Scientist: A lone proline sits among the aspartates of this site on NAD(P)H dehydrogenase subunit J, from Chloroflexota.

The target sequence is: MLRKMAENPESTVPNDADVDQDSESTESLDHLSPSRRSLLKRVGEFLDNDAVVAGTLNDLPLITVQLDDLVSVCQRLKSEESLDFKMLLCMSCVDYIEYFQMVYFLHSLQHEQTLVIKANTPYQNPDVPSITGIWNAANWYEREAHDLFGVMFSDHPDLSPILLYDEFEGYPGRKEFPFHDYQEF

The starting nanobody is: QVQLQESGGGLVQTGGSLRLSCKASGRTFSIYRMAWSRQAPGKQREFVASIRWSSGSTYYSGSVKGRFTVSRDNAKETVYLQMNDLKPEDSAVYYCAAQLKNSNIFLFSNYDYWGRGTQVTVSS

Co-folded model of the target and the binder:
């Protein structure tokens, strides 16, 4: 629960997942191979460093983007010849209680490079632009996230359930879901 | 070192319109993004809309997309929320907030400064 901010903005609000990902990870790029550090820098320059937040996921380069930039970033990463991310390896949705985080693993066969993209969506009424128009592989991943978390994917061709029956109530991937409730289906 | 003051709230009938203002003062050049949130009694605070200070790029929650418009006037150091086609479920205290760096807009602890709020009440 957020409250009105006091006069201590540098309160070193320490426990935000995005803060851990973003503010400190750029200073700890030493664990990336030289080629992966070079990729991260090239991507940041290509996409506008101010609009993306660079980081790492384990030994992989990572960028975090806002949802309104997701489709355009993905299209540019796929179409730029020096980047050429033609494959979506996988996609996941992570429940952080106050928001969901979409995670996309992109791969360039030509350059033998992997890039991770993260984008956050609100917990209430989560709506993410579909990337099925960029990578067909996203189709089932987005349907799975919709079934489990209730994330809507704008412009997705068919969000009908794939894991749950049509009349199922609720979203069993959410941490708040009452699996042991008396009203289970 | 930033202070935020909301104004423009009030009582309006369903289908009506209101325009909220958020005046920023102090070190306003340090602001990266401004946002509106709202909280109805007994409910969790909800993200409404945001705008990047320099570029004017906007984002809207699904509950208000198409009805609300956020805009800015950097010369007046003011952000606006134009609310059209208001519904009873839009009734809440509306808060203005500022982020000093590019961070998760849906995590309210990422907002460095908050206003005191302005009440919006939509009667049926």
């Amino acid at each position: 629960m957020l409250r009105k901010m006091a006069e201590n903005p540098e309160s070193t609000v320490p426990n935000d997942a995005d803060v851990d990902q973003d503010s400190e990870s750029t200073e700890s790029l030493d664990h990336l191979s030289p080629s992966r550090r070079s990729l991260l820098k090239r991507v940041g320059e290509f996409l506008d460093n101010d609009a993306v937040v660079a980081g790492t996921l384990n030994d992989l380069p990572l960028i975090t983007v806002q949802l309104d930039d997701l489709v355009s970033v993905c299209q540019r990463l796929k179409s730029e010849e020096s980047l050429d991310f033609k494959m979506l390896l996988c996609m996941s949705c992570v429940d952080y209680i106050e928001y969901f985080q979409m995670v996309y693993f992109l791969h360039s066969l030509q350059h033998e490079q992997t890039l991770v993209i993260k984008a956050n969506t609100p917990y209430q009424n989560p709506d993410v632009p579909s990337i099925t128009g960029i990578w067909n592989a996203a189709n089932w991943y987005e349907r799975e996230a919709h079934d489990l978390f209730g994330v809507m994917f704008s412009d997705h061709p068919d969000l009908s359930p794939i894991l749950l029956y049509d009349e199922f109530e609720g979203y069993p991937g959410r941490k708040e879901f009452p699996f042991h409730d008396y009203q289970e289906f | 070192q930033v202070q935020l003051q909301e104004s423009g709230g009030g009582l309006v009938q369903t289908g009506g319109s209101l325009r909220l203002s958020c005046k920023a003062s102090g070190r306003t050049f340090s602001i990266y993004r401004m946002a509106w949130s709202r909280q109805a009694p007994g409910k969790q605070r909800e993200f409404v809309a945001s705008i990047r200070w320099s570029s004017g790029s906007t984002y809207y929650s699904g509950s208000v997309k198409g009805r609300f418009t956020v805009s800015r006037d950097n010369a007046k150091e003011t952000v606006y929320l134009q609310m059209n086609d208001l519904k009873p479920e839009d009734s809440a205290v509306y808060y203005c907030a500022a982020q000093l760096k590019n961070s998760n807009i849906f995590l309210f602890s990422n907002y460095d400064y908050w206003g005191r709020g302005t009440q919006v009440t939509v009667s049926s």

Numbering is sequential along each chain, with no antibody scheme. How do the two meet?

Colleague: The binder's CDR3 loop lays Phe106 against that proline, Pro122, and its neighbours Asn120 and Thr121. Binder Asn102 meets target Val53, and binder Asn104 meets target Tyr99 and Asn120. In CDR2, Tyr59 rests on target Leu67 and Asp68, while CDR1's Tyr32 hydrogen-bonds to the backbone of target Asp50. All structures and outcomes here are computed, and none is confirmed by experiment.

Scientist: Each round starts from the best design so far. What does S109T do, in CDR3?

Colleague: It ranks far worse. Binder Ser109 has no stable contact with the target, yet one added methyl group leaves the model unable to place the nanobody reliably. The contacts don't explain why.

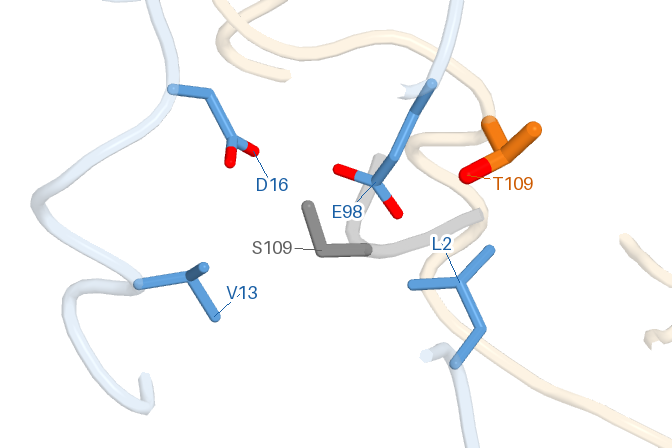
S109T, with the old side chain gray, the new one orange, and target Leu2, Val13, Asp16 and Glu98 blue. Only one of the repeated predictions is pictured each time, with dashes for its possible hydrogen bonds; the description keeps to bonds found in a majority of the models.

Scientist: And R52V, in CDR2?

Colleague: That is much less likely to bind, by the model. Binder Arg52 grazes target Ala51, whereas valine holds no contact, and the pose moves. Losing a positive charge near target Asp68 and Asp69 may be the cost.

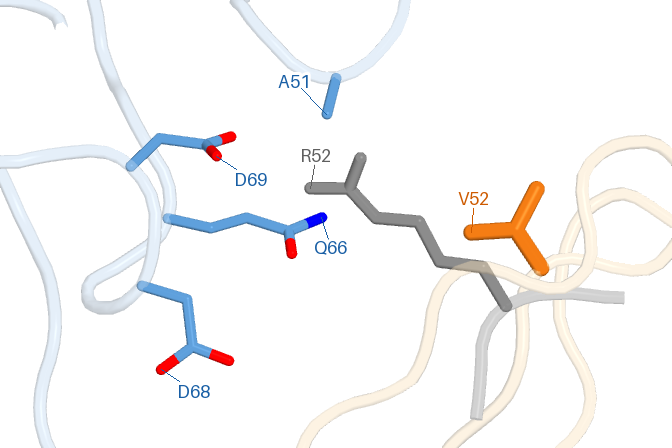
R52V, with target Ala51, Gln66, Asp68 and Asp69.

Scientist: What about S109Y?

Colleague: It also ranks far worse. With an aromatic ring replacing the small serine, no dependable pose emerges.

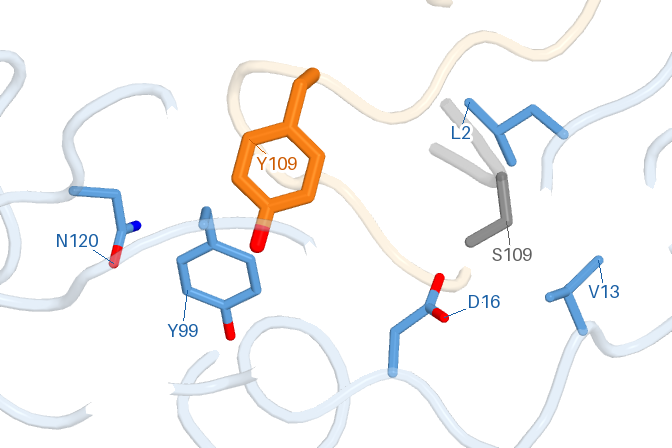
S109Y, with target Leu2, Val13, Asp16, Tyr99 and Asn120.

Scientist: And S109V?

Colleague: Far worse again, with the placement uncertain. Serine may suit the shape of the starting loop, since replacements with and without a hydroxyl fare alike. The starting design stays.

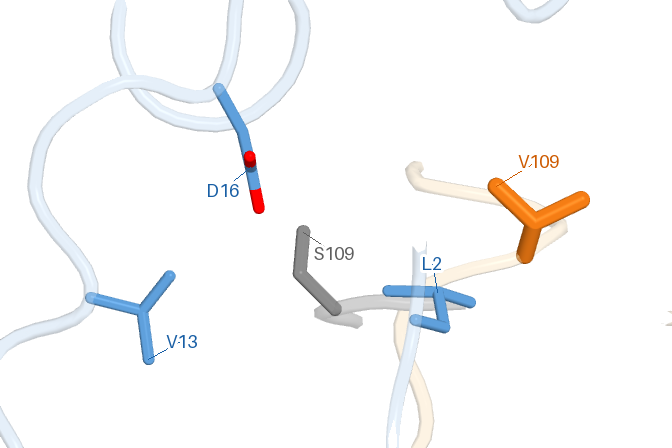
S109V, with target Leu2, Val13 and Asp16.

Scientist: How does S103E fare, in CDR3?

Colleague: It ranks better and becomes the best design so far. Binder Ser103 only brushes target Gln66, but Glu103 hydrogen-bonds to it through its backbone, so the benefit may not come from the charge. As the pose adjusts, binder Arg33 settles against Gln66 too, and binder Tyr59 reaches target Pro122 and bonds to the backbone of target Asp127. Binder Asn104 leaves target Tyr99.

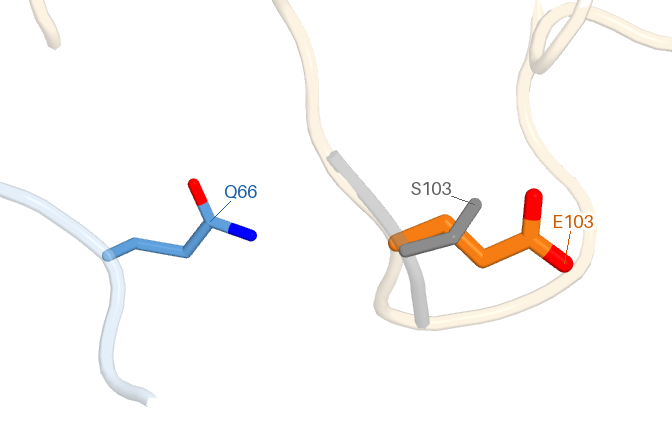
S103E, with target Gln66.

Scientist: With that carried forward, what does F106L do?

Colleague: The ranking drops sharply. Leucine keeps the phenylalanine's partners, target Asn120, Thr121 and Pro122, and adds target Tyr99, which also gains a hydrogen bond from binder Asn104. But the nanobody shifts, and its Arg33 and Tyr59 lose their new contacts. The flat ring may hold an orientation that serves the wider interface.

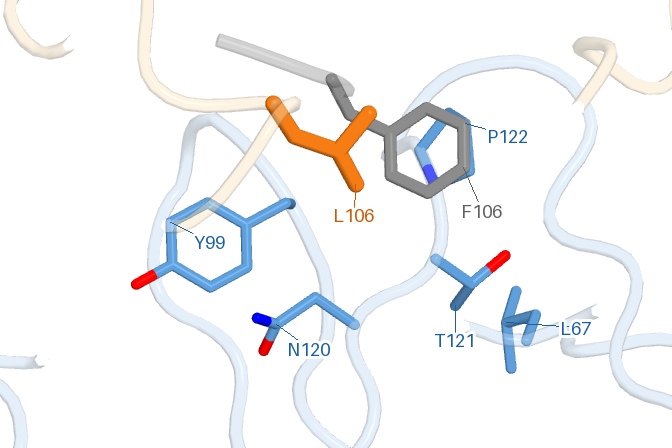
F106L, with target Leu67, Tyr99, Asn120, Thr121 and Pro122.

Scientist: What about F29S, in CDR1?

Colleague: It ranks about the same and isn't kept. Neither side chain engages the target consistently, which fits that outcome.

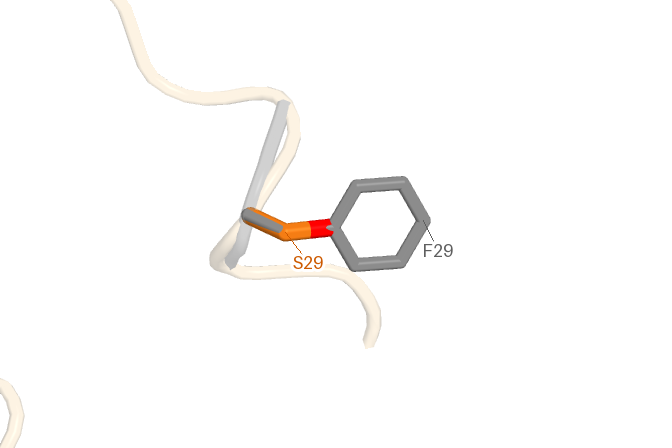
F29S, with no target residue near enough to draw.

Scientist: And N104D, in CDR3?

Colleague: Binding becomes much less likely, by the model. Binder Asn104 rests on target Asn120, while aspartate only skims it and target Gln66. Some contacts form elsewhere, including a salt bridge from binder Arg33 to target Asp68, but binder Glu46, Tyr59 and Gly62 lose target Gln124, Pro122 and Asn125, respectively. This spot seems to prefer a neutral amide to a negative charge.

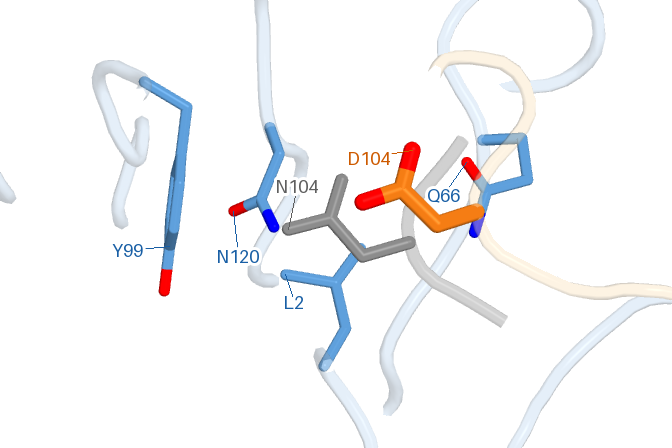
N104D, with target Leu2, Gln66, Tyr99 and Asn120.

Scientist: What happens with F106H?

Colleague: It ranks far worse. The packing against target Asn120, Thr121 and Pro122 gives way to an unresolved pose. Histidine is aromatic, but perhaps too small or polar to stand in.

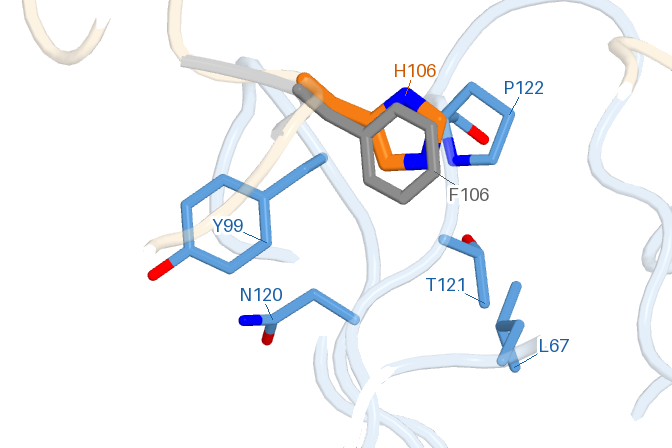
F106H, with target Leu67, Tyr99, Asn120, Thr121 and Pro122.

Scientist: How about S57R, in CDR2?

Colleague: That swap ranks worse. Binder Ser57 lightly touches target Asp68 and Asp69, and arginine makes salt bridges to target Asp48 and Asp69. However, binder Tyr59 leaves target Pro122, and binder Gly62 loses its backbone bond with target Asn125. Those losses may outweigh the charge pairing.

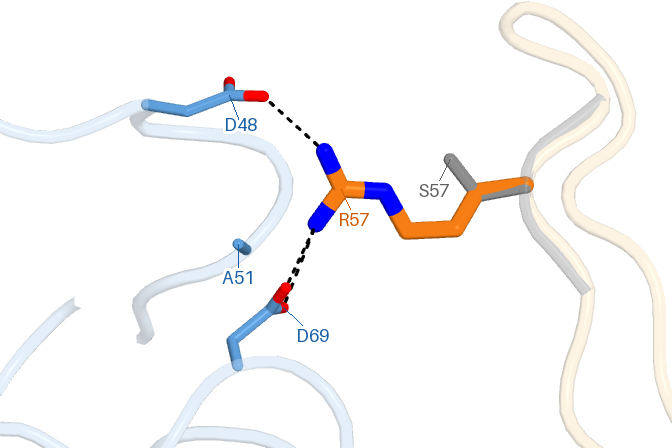
S57R, with target Asp48, Ala51 and Asp69.

Scientist: And L107Y, in CDR3?

Colleague: It falls far below the best design so far. Both side chains lie against target Glu98 and Tyr99, but the pose changes, possibly to fit the larger ring. Binder Gln44 gains a bond to target Gln124, and binder Tyr59 trades target Pro122 for Asp68. Binder Arg33 and Gly62 come away from target Gln66 and Asn125.

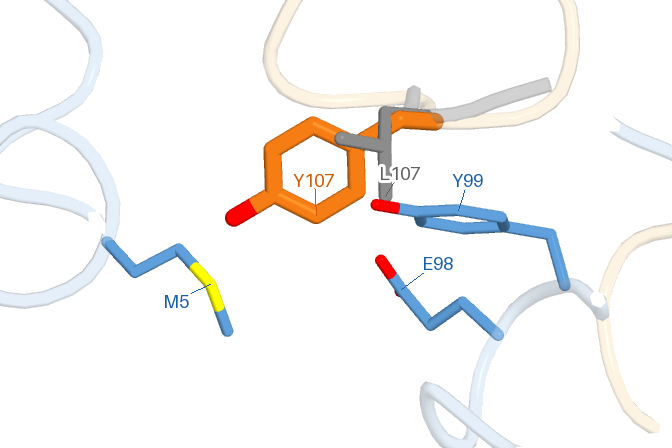
L107Y, with target Met5, Glu98 and Tyr99.

Scientist: What does I105M do, in the same loop?

Colleague: It makes binding more likely, by the model, and is carried forward. Like isoleucine, methionine only grazes target Gln66, but binder Ser57 gains a hydrogen bond to target Asp68. An unbranched, flexible side chain may let the interface settle, though the local contacts show no clear cause.

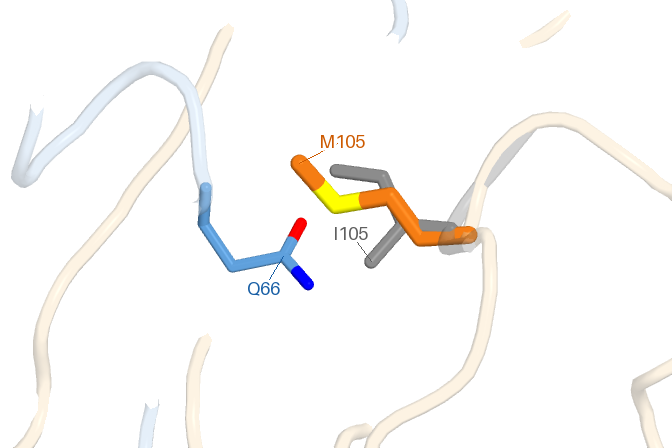
I105M, with target Gln66.

Scientist: And Q99M, at the base of CDR3?

Colleague: This ranks better, giving a new best design so far. Binder Gln99 has no lasting contact, and methionine just reaches target Gln66. Meanwhile, binder Arg52 exchanges its salt bridges with target Asp68 and Asp69 for one with Asp48, and leans on target Asp50. Binder Arg33 pairs with target Asp68. The benefit may be indirect, from spreading the arginines across the acidic surface.

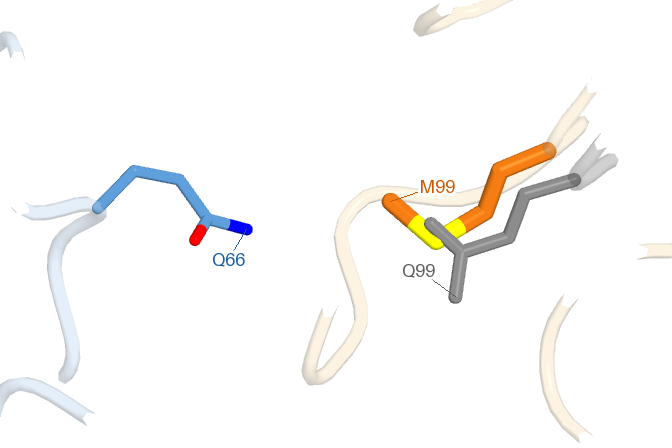
Q99M, with target Gln66.

Scientist: How does S109R fare on that design?

Colleague: The ranking is essentially unchanged, so serine stays. Arginine adds a salt bridge to target Glu98, where serine has no partner, without evident benefit. Bulk alone therefore can't explain the earlier rounds at this position, although the surrounding loop now differs too.

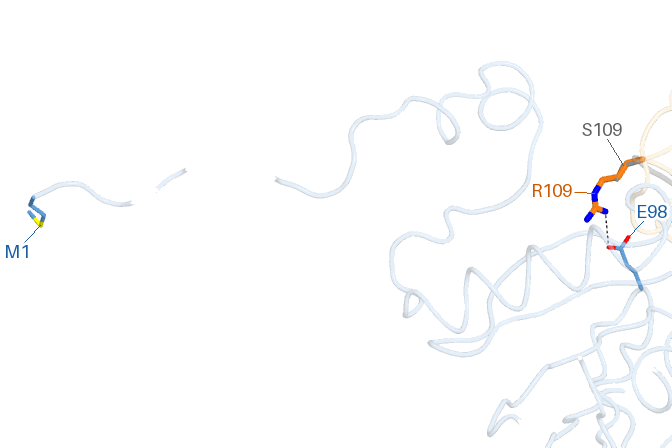
S109R, with target Met1 and Glu98.

Scientist: What about F106S?

Colleague: It is far less likely to bind, by the model. Binder Phe106 by now covers target Leu67 as well as Asn120, Thr121 and Pro122. Serine presumably cannot fill that space, and no reliable pose is found.

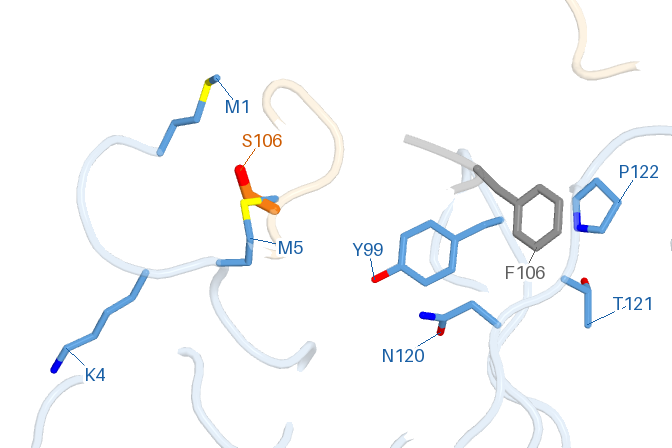
F106S, with target residues including Tyr99, Asn120, Thr121 and Pro122.

Scientist: And Y59M, in CDR2?

Colleague: That ranks far worse. Methionine keeps target Leu67 and Asp68 but loses Pro122 and Asp127, including the backbone hydrogen bond. Binder Arg52 also slips from target Asp48 and Asp50 back to Asp69. Tyrosine's ring and hydroxyl probably provide a reach that methionine lacks.

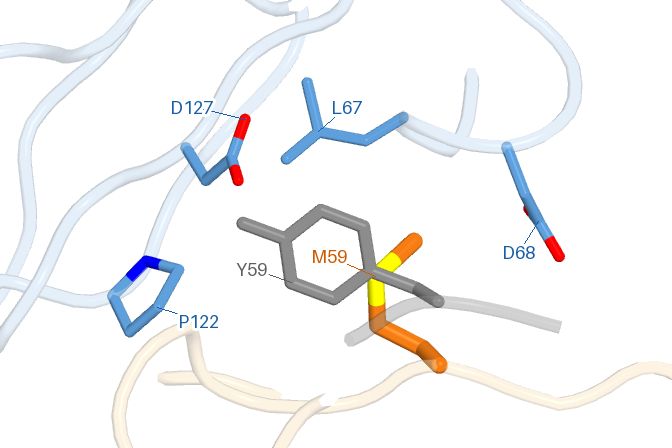
Y59M, with target Leu67, Asp68, Pro122 and Asp127.

Scientist: What does F106I do?

Colleague: It ranks much worse. The model cannot settle on a pose once isoleucine replaces the ring spanning target Leu67 and Pro122. As with leucine, being hydrophobic seems insufficient.

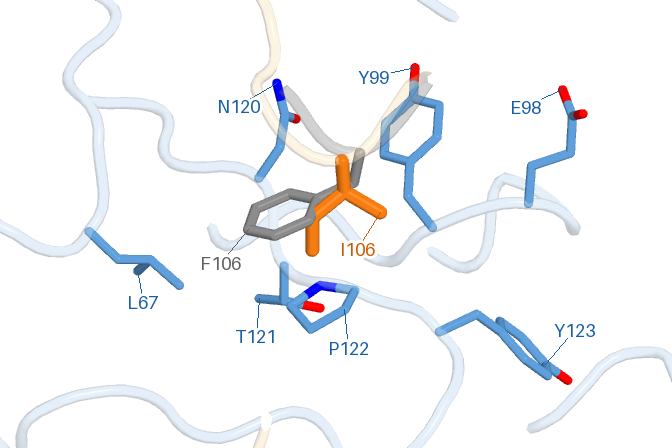
F106I, with target residues including Leu67, Asn120, Thr121 and Pro122.

Scientist: And S57T?

Colleague: It ranks worse. Serine's hydrogen bond to target Asp68 becomes simple packing, and binder Tyr59 loses its contact with that aspartate. Binder Arg52 returns from target Asp48 and Asp50 to Asp68 and Asp69. The extra methyl may crowd this polar network.

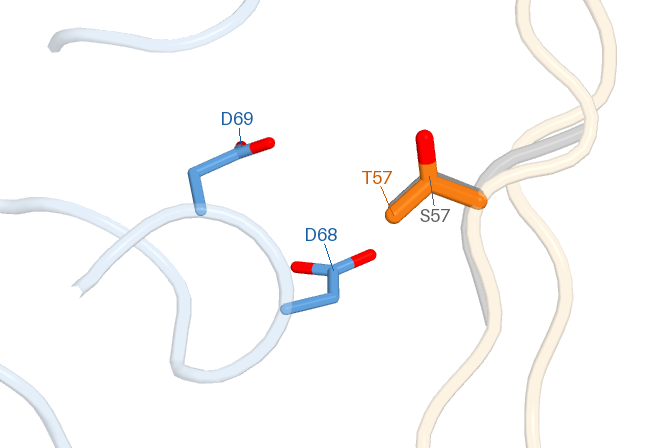
S57T, with target Asp68 and Asp69.

Scientist: Which design is best overall?

Colleague: Q99M+S103E+I105M, which ranks far better than the start and has a confidently predicted interface.

Its sequence is: QVQLQESGGGLVQTGGSLRLSCKASGRTFSIYRMAWSRQAPGKQREFVASIRWSSGSTYYSGSVKGRFTVSRDNAKETVYLQMNDLKPEDSAVYYCAAMLKNENMFLFSNYDYWGRGTQVTVSS

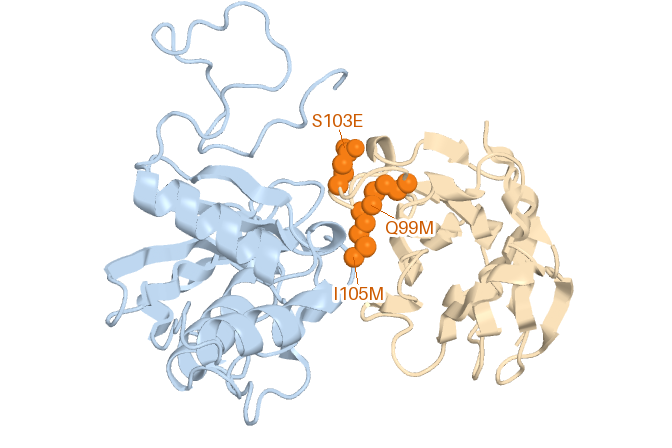
The final complex, with the target pale blue, the binder pale orange and the changed side chains as orange spheres.

Scientist: So what does this target want from a binder?

Colleague: The predictions favor two aromatic anchors against target Leu67 and Pro122: binder Phe106, and binder Tyr59 with its bond to the backbone of target Asp127. On the acidic patch, they favor binder Arg33 and a small Ser57 at target Asp68, with binder Arg52 at target Asp48.

In CDR3, they favor Met99, Glu103 and Met105 around target Gln66, a neutral Asn104 against target Asn120, and Leu107 beside target Glu98 and Tyr99. The binder's framework takes part too, with Glu46, Gly62 and Lys65 meeting target Gln124, Asn125 and Asp127.

They argue against replacing either anchor, and against valine at binder position 52, arginine or threonine at 57, aspartate at 104 and tyrosine at 107. Nothing tried improves on serine at 109. A new salt bridge alone is no sign of progress, because the favored swaps are those that also add contacts elsewhere while keeping both anchors seated.